Editing an antibody Fv against a thiamine-binding protein domain

Our target is a thiamine-binding protein domain-containing protein from Alphaproteobacteria.

Here is the target sequence: MKVELIIPALDNDGSDNSAVIEAAIKSFCKLYGGATVYEASGYWVNDAGHLYEDAVKVLVSAATKKEEAKEQLRGLAREVLAVTDQEAVFLSVGGEAEIIE

And here is the starting Fv, with its heavy chain (HC) and light chain (LC) each numbered sequentially: VH: EVQLVQSGAEVKKPGSSVKVSCKASGGFFIFGADSWVRQAPGQGLEWMGGILHLIDVPNYAQKFQGRVTITADESTSTAYMELSSLRSEDTAVYYCARMDLDNNYEPSWGQGTLVTVSS VL: NFMLTQPHSVSESPGKTVTISCTRSSGSESRKFNYWYQQRPGSAPTTVIYRGYGRPSGVPDRFSGSIDSSSNSASLTISGLKTEDEADYYCQSREGKGIHKVFGGGTKLTVL

In silico complex, binder last:
């Protein structure tokens, strides 16, 4: 099944997340045997109704054990939150989306 | 609840090294952030460094750079802090703290390990 | 790098309210960076506030945290003071990137 993790390229203060993304790529390789990374645009609307756009990196791999993969990916997402100023991180395992806060 | 149990008190000579262990009770170690914090007698808390287990990037306070090594052993649910080239001013209680990423990022603290550096 | 400044000591009578300030010298303070610890003599620290507003299980609701972005500070408020609240209190924050933590110098709370 597919595993996905989305990390903004820049933090909310404008600082570069490339080191965090590189570390997350290494973690994907350790956990899932590899990573495919592509760039995308993320859009959201804040509580005041303003539309925002971020450049993001989408990390993709495959896993064979769904519940193990979920637990691992949640852990990685929480570590990304612990080292960035992000309020939430998006992940998906086998088409099941989750927002980690 | 995560409980952290640290290794026992140590008496060391100047110039030697100490390695303090911190074991998570119940083996729930895989997903967390470990920090090491020390407190000299009568002083405040001082962050020494930390590590994330999955991202696996250790970070050290500049004051300890080159003297401290923080590692983790997932298979035993144990984190380690090693401080080398000990001086008398390194006499302190050394704490591990784990941010419980599964419980709203609440830190849990170990009981502390007294390290005394004396000739 | 930044510093967190706390008052060295505060005192107040039982039943009253005390507020302990924690001012960040540079960079913006955020609720998710802010933690408060209580330390009684001879004991390890314990968490009383996590992520600026949260209370661990077993911490009474008379403990509360707040962030004031205009003064770049965090505060711990303890209402209905009890003698068991007498302890050292430390604020903690971090750099916006990485896991580097910074502690305030600590505040000795005396309940008279």
């Amino acid at each position: 099944m597919k595993v996905e993790l989305i990390i903004p390229a820049l933090d909310n203060d404008g600082s570069d997340n490339s080191a965090v993304i590189e570390a997350a790529i290494k973690s994907f390789c350790k956990l899932y045997g590899g990573a495919t990374v592509y760039e995308a645009s993320g859009y959201w609307v804040n509580d005041a109704g303003h539309l925002y756009e971020d450049a993001v990196k989408v990390l993709v791999s495959a896993a064979t054990k769904k519940e193990e993969a979920k637990e691992q990916l949640r852990g990685l997402a929480r570590e990304v939150l612990a080292v960035t100023d992000q309020e939430a991180v998006f992940l998906s395992v086998g088409g099941e989306a989750e927002i980690i806060e | 609840e995560v409980q952290l149990v640290q290794s026992g008190a140590e008496v060391k000579k100047p110039g030697s090294s100490v390695k303090v262990s911190c074991k998570a009770s119940g083996g729930f170690f895989i997903f967390g952030a470990d920090s090491w914090v020390r407190q000299a007698p009568g002083q405040g808390l001082e962050w020494m460094g930390g590590i994330l287990h999955l991202i696996d990037v250790p970070n050290y306070a500049q004051k300890f750079q080159g003297r401290v090594t923080i590692t983790a052993d997932e298979s035993t649910s144990t984190a380690y802090m090693e401080l080398s080239s000990l001086r008398s001013e390194d006499t302190a209680v050394y704490y591990c703290a784990r941010m419980d990423l599964d419980n709203n990022y609440e830190p849990s603290w170990g009981q502390g390990t007294l390290v005394t550096v004396s000739s | 790098n930044f510093m967190l400044t706390q008052p060295h000591s505060v005192s107040e009578s039982p039943g009253k309210t005390v507020t302990i300030s924690c001012t960040r010298s540079s960079g913006s303070e955020s609720r998710k960076f802010n933690y408060w610890y209580q330390q009684r003599p001879g004991s390890a620290p314990t968490t009383v506030i996590y992520r600026g507003y949260g209370r661990p299980s077993g911490v009474p609701d008379r403990f509360s945290g707040s962030i004031d972005s205009s003064s770049n500070s965090a505060s711990l408020t303890i209402s209905g003071l009890k003698t068991e609240d007498e302890a050292d209190y430390y604020c903690q924050s971090r750099e916006g990137k990485g896991i580097h933590k910074v502690f305030g110098g600590g505040t000795k709370l005396t309940v008279l």

Every structure and binding effect we discuss is predicted by computation, and none is measured in a laboratory.

We begin with the starting Fv as the template, meaning the best design so far, and change HC Leu101 to Tyr and LC Gly98 to Asp. The leucine rests against target Arg78 and Glu79, while the glycine makes a backbone-to-backbone hydrogen bond with target Val83. Assessed against the target, this candidate shows a predicted loss in affinity, so the template stays. It cannot be placed reliably on the target, which leaves us no new contacts to read and no way to divide the blame.

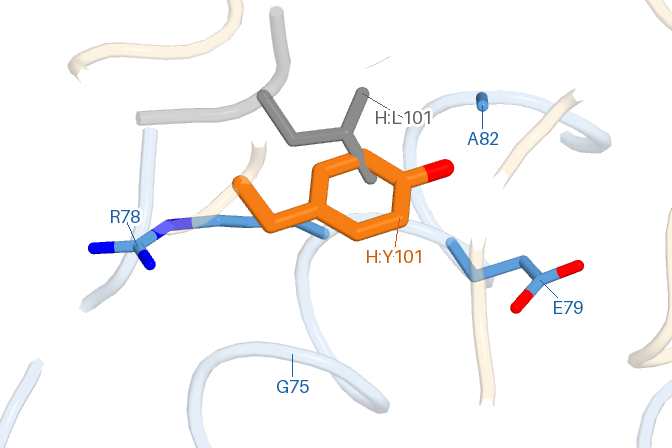
HC Leu101 to Tyr is shown near target Gly75, Arg78, Glu79 and Ala82, with the old side chain gray, the new one orange and the target's residues blue. Throughout, dashed lines are the polar contacts of just the one model drawn; the text goes by what most predictions agree on, which may be fewer bonds.

Next we take HC Ile30 to Lys and LC Gly98 to Ile. HC Ile30 only grazes target Glu79, and the glycine has its backbone bond to target Val83. Together these edits are predicted to disfavor binding, and we keep neither. Again no dependable bound structure emerges, so we cannot tell whether the lysine reaches the nearby acid.

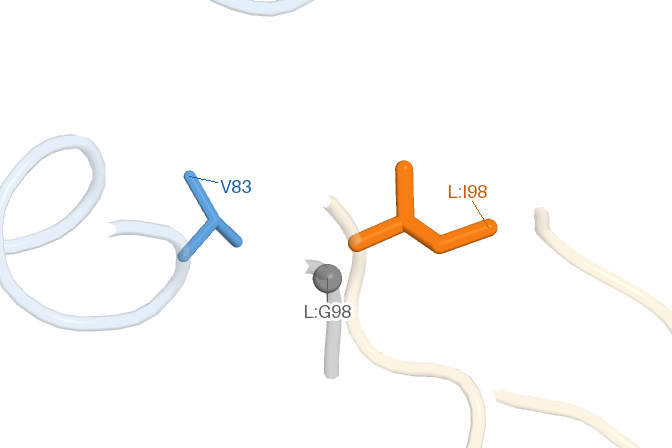
LC Gly98 to Ile is shown beside target Val83.

Now consider HC Ile55 to Leu, in CDR-H2. The isoleucine lies against target Ala23, Leu76, Glu79 and Val80, and its backbone hydrogen-bonds to that glutamate. With leucine, the Fv likely ranks above the template in predicted binding, and it becomes the new template. Leucine keeps all those contacts and adds target Ala24, although HC Tyr105 stops leaning on target Arg78. The two side chains are the same size, so the likely explanation is shape: branching one carbon farther out seems to suit this largely nonpolar patch between helices.

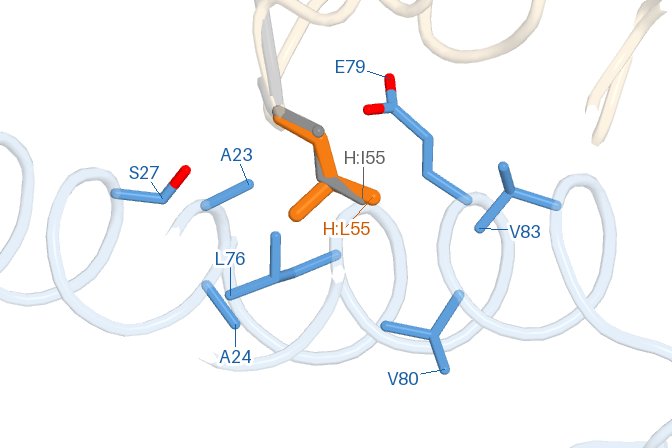
HC Ile55 to Leu appears among target Ala23, Ala24, Leu76, Glu79 and Val80.

The next candidate changes HC Tyr105 to Arg and LC Gly98 to Arg. In this template the tyrosine hydrogen-bonds to the backbone of target Glu101, and the glycine still pairs with target Val83. The calculation gives a gain in affinity, and both arginines go forward.

The Fv shifts on the target. HC Arg105 finds no lasting partner, but LC Arg98 lies along target Leu81 and Ala82, pairs backbones with that alanine, and hydrogen-bonds to the backbone of target Glu87. LC Lys97 settles onto target Val83 and Thr84, and LC Ile99 also pairs with target Ala82, while LC Lys32 and LC Arg94 give up bonds to the target's backbone. Arginine plausibly suits this helix end because its long stem can pack while its tip reaches a carbonyl, though neither edit is tested alone.

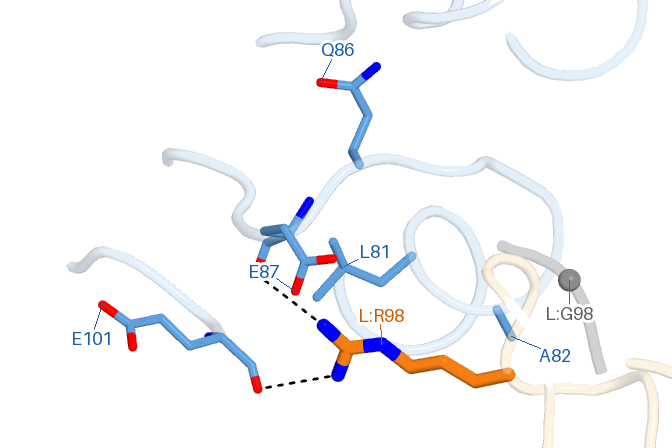
LC Gly98 to Arg is shown near target Leu81, Ala82 and Glu87, with the old binder laid onto the new pose.

We turn to HC Ile30 to Leu, in CDR-H1, where the isoleucine now has no consistent contact with the target. This edit has a neutral influence on predicted binding, and the template keeps isoleucine. The leucine just brushes target Glu79, probably too lightly for its branching to matter.

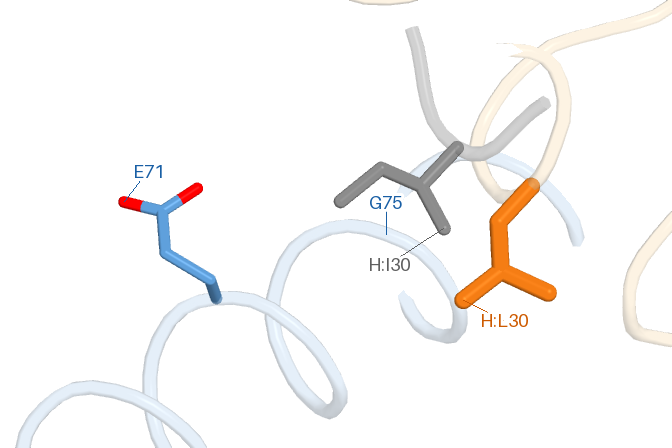
HC Ile30 to Leu is drawn with target Glu71 and Gly75.

What about HC Leu55 to Phe? The leucine sits among target Ala23, Ala24, Leu76, Glu79 and Val80. With phenylalanine, the Fv is expected to rank far below the template as a binder, so leucine stays. There is no trustworthy model of the complex, but a reasonable guess is that a rigid ring fits this patch less well than a branched aliphatic chain.

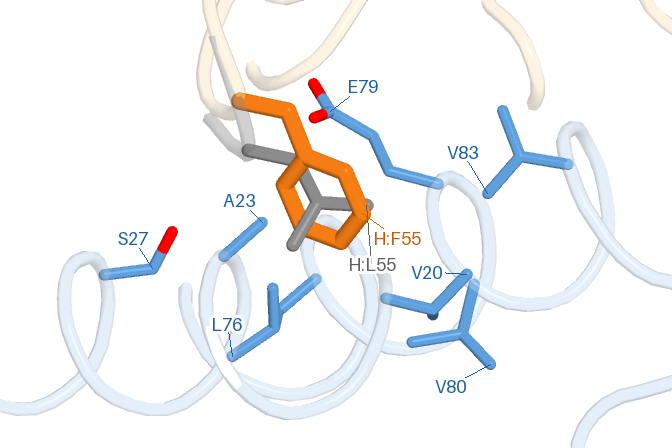
HC Leu55 to Phe appears among target Val20, Ala23, Leu76, Glu79 and Val80.

In the same loop, we try HC Leu54 to Phe with HC Leu55 to Glu. HC Leu54 touches target Gly75, Leu76 and Glu79, and its backbone bonds to target Ser27 and Glu79. Its neighbor occupies the patch we just saw. This candidate shows a large predicted loss in affinity and is set aside. It has no reliable placement. Burying a carboxylate among nonpolar groups, beside target Glu79, could well be costly, but the new ring may contribute too.

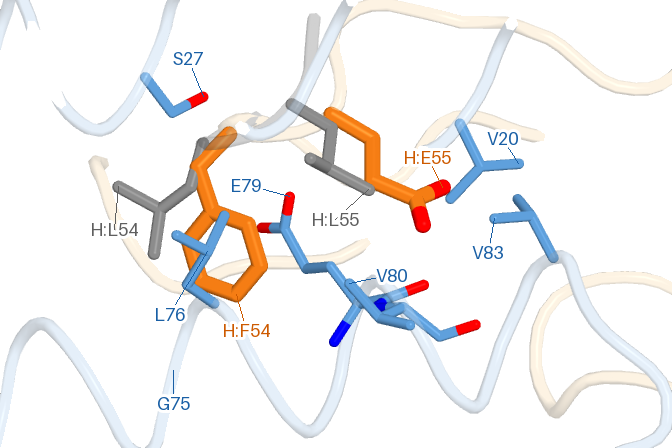
HC Leu54 to Phe and HC Leu55 to Glu are laid onto the earlier design's pose, near target Ser27, Gly75, Leu76, Glu79 and Val80.

Over in CDR-L3, we change LC Lys97 to Asn and LC Arg98 to Trp. The lysine rests on target Val83 and Thr84, and the arginine engages target Leu81, Ala82 and Glu87. The pair is predicted to disfavor binding strongly, and the template stands. The bound arrangement is too uncertain to interpret. We have removed two long, flexible, positive side chains at once, and either loss could matter.

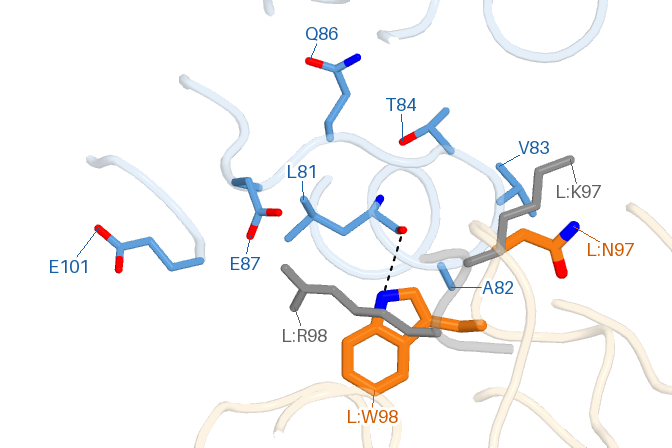
LC Lys97 to Asn and LC Arg98 to Trp are shown with target Leu81, Ala82, Val83, Thr84 and Glu87.

Now we pair HC Ile30 to Tyr with LC Lys97 to His. The isoleucine has no stable partner, while the lysine lies on target Val83 and Thr84. This candidate likely falls below the template in predicted binding, so we drop it. The tyrosine skims target Glu79, and the histidine makes only glancing contact with target Asp11, Ser15, Val83 and Thr84. HC Asp102 gains contact with target Arg78, but LC Arg98 loses its hold on target Leu81 and Ala82. That suggests the lysine helps seat its neighbor, although the tyrosine's share is unknown.

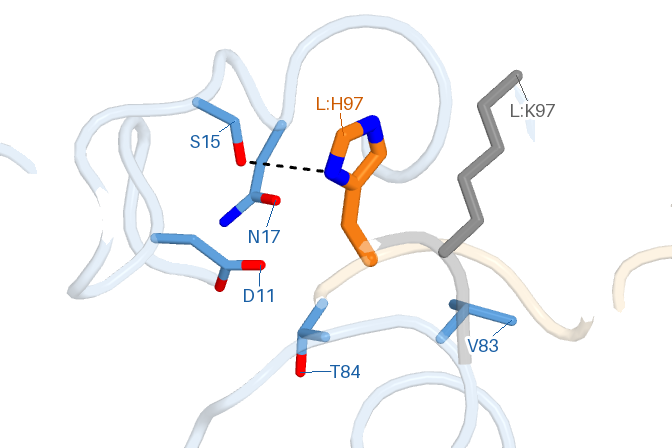
LC Lys97 to His is shown near target Asp11, Ser15, Val83 and Thr84, with the old binder laid onto the new pose.

Our next edit is HC Asp102 to Leu, in CDR-H3, where the aspartate hardly reaches target Glu101. Against the target, we see a computed gain in affinity, and the leucine joins the template. It packs against target Glu71, and the backbone of HC Leu101 gains a hydrogen bond to target Arg78. HC Leu54 trades its contact with target Gly75 and its bond to target Ser27 for packing on that serine and target Leu31, while HC His53 loses its backbone bond to target Glu79. The benefit may come from removing a negative charge near glutamates, from added packing, or from both.

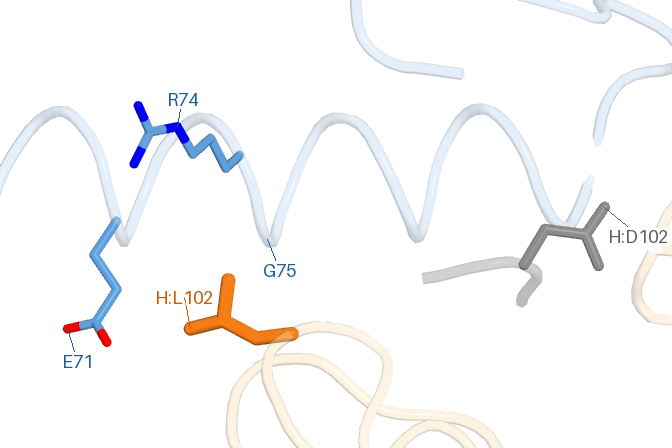
HC Asp102 to Leu is shown near target Glu71, Arg74 and Gly75, with the old binder laid onto the new pose.

Back in CDR-H2, we make HC Asp56 to Leu and HC Val57 to Ile. The aspartate has no persistent target contact, and the valine touches target Val83. These edits favor binding in the prediction, and we carry both forward. HC Leu56 still has no regular partner, but HC Ile57 now reaches target Val20 and Ala23 as well as Val83, and HC Leu102 picks up target Arg74. Isoleucine's extra carbon plausibly covers more nonpolar surface, though removing the aspartate may also help.

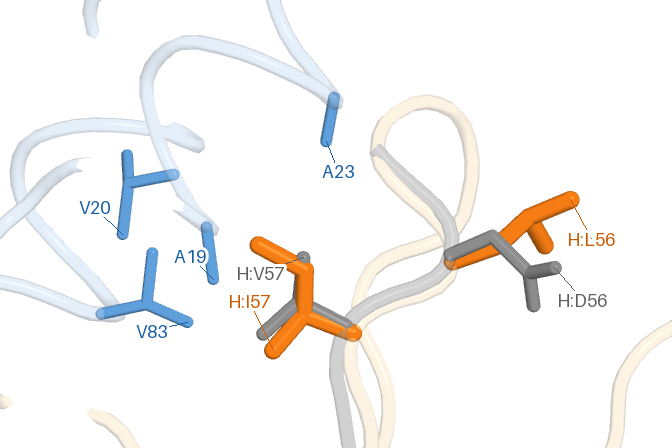
HC Asp56 to Leu and HC Val57 to Ile appear with target Ala19, Val20, Ala23 and Val83.

Next come LC Lys97 to Ala and LC Ile99 to Leu. The lysine contacts target Val83 and Thr84, and the isoleucine both touches target Ala82 and pairs with its backbone. The resulting Fv is expected to rank far below the template, which we retain. Alanine scarcely reaches the lysine's partners, leucine keeps the backbone bond without the packing, and LC Arg98 loses its bond to target Glu87. This loop seems to depend on side-chain packing as well as backbone pairing, but we cannot separate the two edits.

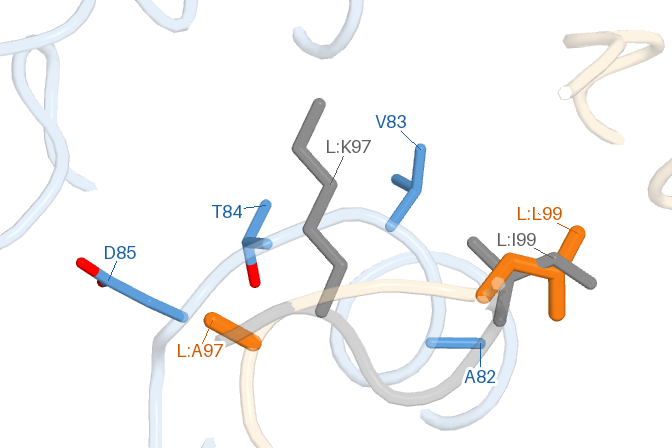
LC Lys97 to Ala and LC Ile99 to Leu are drawn beside target Ala82, Val83, Thr84 and Asp85.

Take HC Leu52 to Tyr together with LC Arg98 to Lys. The leucine lies against target Glu79 and Val83, and the arginine spans target Leu81, Ala82 and Glu87. The prediction is a large loss in affinity, so neither edit is kept. No convincing complex is available to explain it. Tyrosine may be too bulky, or lysine may preserve the charge without reproducing arginine's hydrogen bonding.

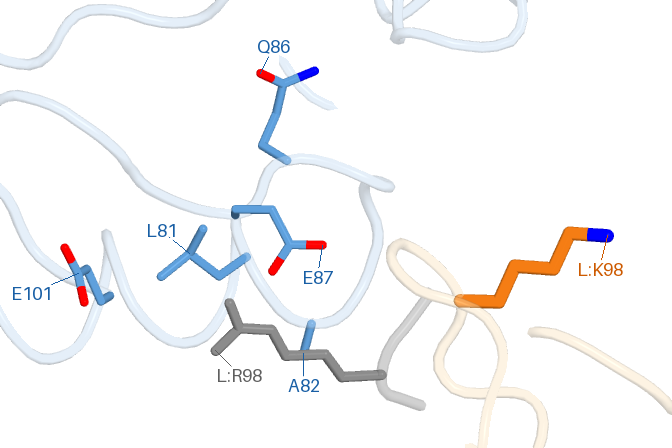
LC Arg98 to Lys is laid onto the earlier design's pose, near target Leu81, Ala82 and Glu87.

Now we change HC Phe31 to Ala and LC Gly96 to Arg. The phenylalanine rests on target Gln72 and Gly75, with a backbone bond to target Glu79, while the glycine brushes target Thr84 and Asp85. The modelled influence on binding is neutral, and the template is unchanged. Alanine keeps only target Gly75, the arginine forms a salt bridge with target Glu87, and several heavy-chain contacts rearrange. A gain may be offsetting a loss, or neither edit may matter much.

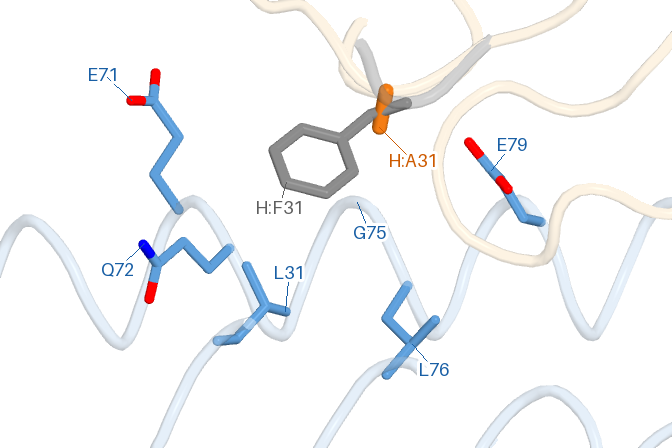
HC Phe31 to Ala appears near target Glu71, Gln72, Gly75 and Glu79.

The next candidate has HC Leu52 to Val and LC Glu29 to Ile. The leucine touches target Glu79 and Val83, and LC Glu29 makes no sustained contact. With these edits, the Fv likely ranks above the template in predicted binding and takes its place. Valine keeps both partners, and the isoleucine finds none that lasts. HC Leu101 loses its backbone bond to target Arg78, LC Lys32 loses a salt bridge to target Glu87, and LC Arg98 comes close to the like charge of target Arg78. These contacts do not explain the improvement.

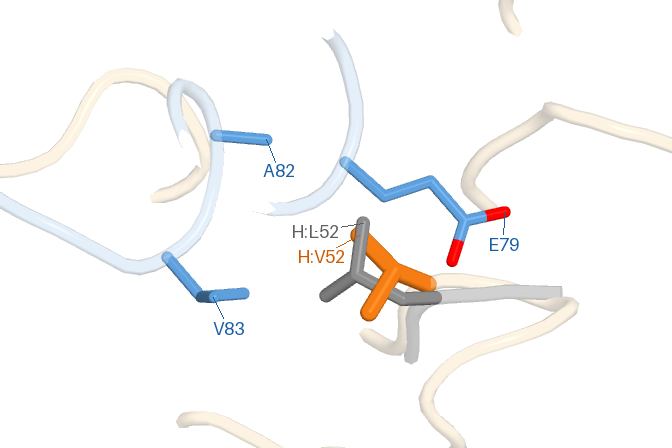
HC Leu52 to Val is shown with target Glu79, Ala82 and Val83.

On this template we revisit HC Leu55 to Phe. The leucine still contacts target Ala23, Ala24, Leu76, Glu79 and Val80. The candidate shows a computed loss in affinity, and leucine stays. This time we can inspect the complex: the ring keeps the same partners and the backbone bond survives, but HC Leu54 comes away from target Leu31. Perhaps the larger side chain fits only at some cost to its neighbor.

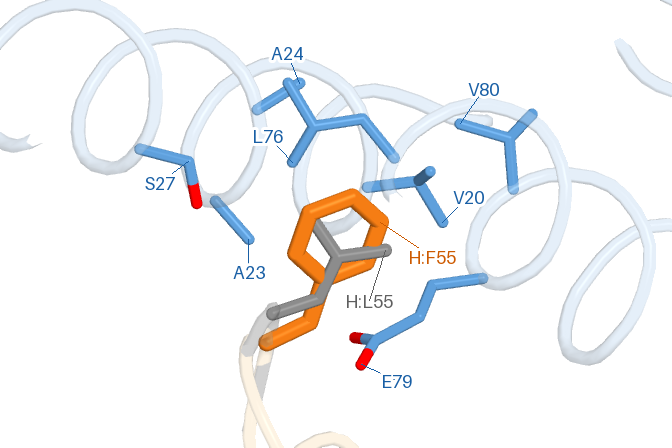
HC Leu55 to Phe is drawn among target Ala23, Ala24, Leu76, Glu79 and Val80.

Consider HC Val52 to Ala with HC His53 to Thr. The valine touches target Glu79 and Val83, and the histidine's backbone is once more bonded to that glutamate. The pair has a neutral effect on predicted binding, so we keep the template. Alanine loses target Val83, while threonine hydrogen-bonds to target Glu79. Among other adjustments, HC Leu54 exchanges target Leu76 for target Lys30, and LC Arg98 moves clear of target Arg78. These changes may roughly cancel.

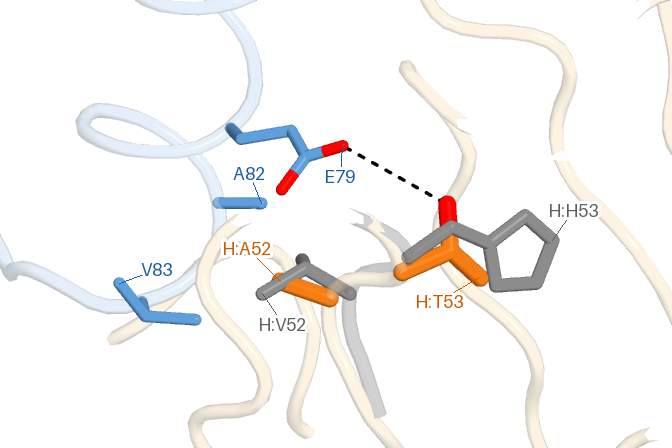
HC Val52 to Ala and HC His53 to Thr appear beside target Glu79, Ala82 and Val83.

In CDR-H1, we try HC Phe31 to Gly and HC Gly32 to Ala. The ring lies on target Gln72 and Gly75, and HC Gly32 just grazes target Glu79. This Fv is expected to rank alongside the template as a binder, and it is not adopted. HC Gly31 makes a backbone bond to target Glu79, which HC Ala32 only skims. HC Ile30 moves onto target Gly75, and HC Leu102 leaves target Glu71. The ring appears replaceable, at least alongside other changes.

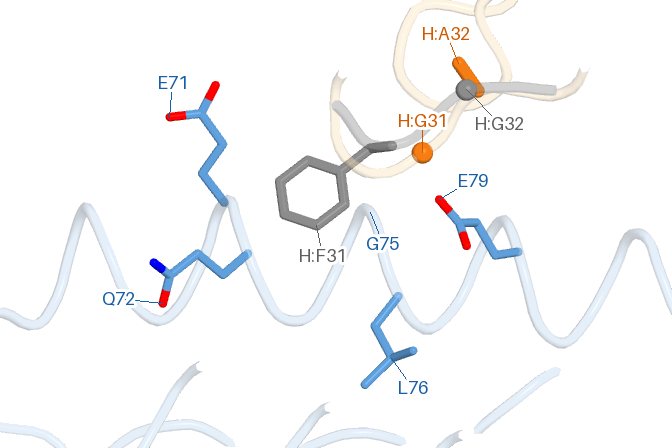
HC Phe31 to Gly and HC Gly32 to Ala are shown with target Glu71, Gln72, Gly75 and Glu79.

The best design overall is therefore the template carrying HC Val52, Leu55, Leu56, Ile57, Leu102 and Arg105, with LC Ile29 and Arg98. It is predicted to bind far better than the starting Fv, and its interface is modelled with confidence.

Here is its sequence: VH: EVQLVQSGAEVKKPGSSVKVSCKASGGFFIFGADSWVRQAPGQGLEWMGGIVHLLLIPNYAQKFQGRVTITADESTSTAYMELSSLRSEDTAVYYCARMDLLNNREPSWGQGTLVTVSS VL: NFMLTQPHSVSESPGKTVTISCTRSSGSISRKFNYWYQQRPGSAPTTVIYRGYGRPSGVPDRFSGSIDSSSNSASLTISGLKTEDEADYYCQSREGKRIHKVFGGGTKLTVL

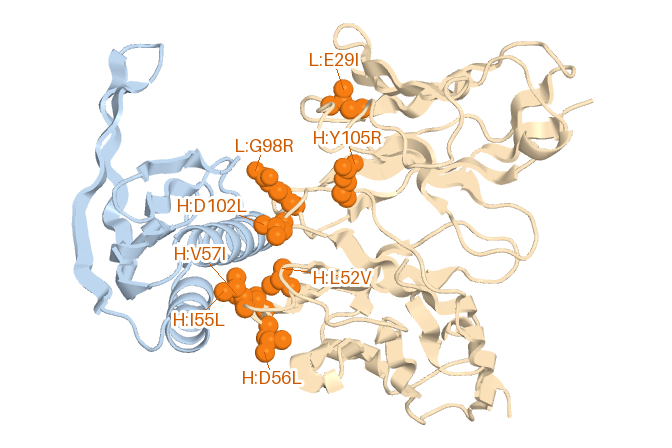
The whole final complex shows the target in pale blue and the binder in pale orange, with side chains that differ from the start as orange spheres.

So what does this target want? On its helical face, the predictions favor aliphatic side chains from CDR-H2. The clearest case is HC Leu55, against target Ala23, Ala24, Leu76 and Val80, where leucine outranks both isoleucine and phenylalanine. HC Leu54, Val52 and Ile57 extend that packing, although the evidence for each comes from paired edits. The backbone of HC residues 53 to 55 supplies hydrogen bonds to target Glu79. Nearby, HC Leu101 covers target Arg78 and Glu79, and leucine is favored over aspartate at HC position 102, beside target Glu71 and Arg74.

Where the target's helix runs into a loop, from Leu81 to Glu87, the predictions favor LC Lys97, Arg98 and Ile99 as a group: two long, positive side chains and a branched nonpolar one, combining packing with bonds to the target's backbone. Every candidate that disturbs this trio ranks lower, though each carries two edits.

The predictions argue against a ring at HC position 55 and, less directly, against an acid there or rings at HC positions 52, 54 and 101. They leave more freedom at HC positions 31, 32 and 53, where the edits we have seen make little net difference.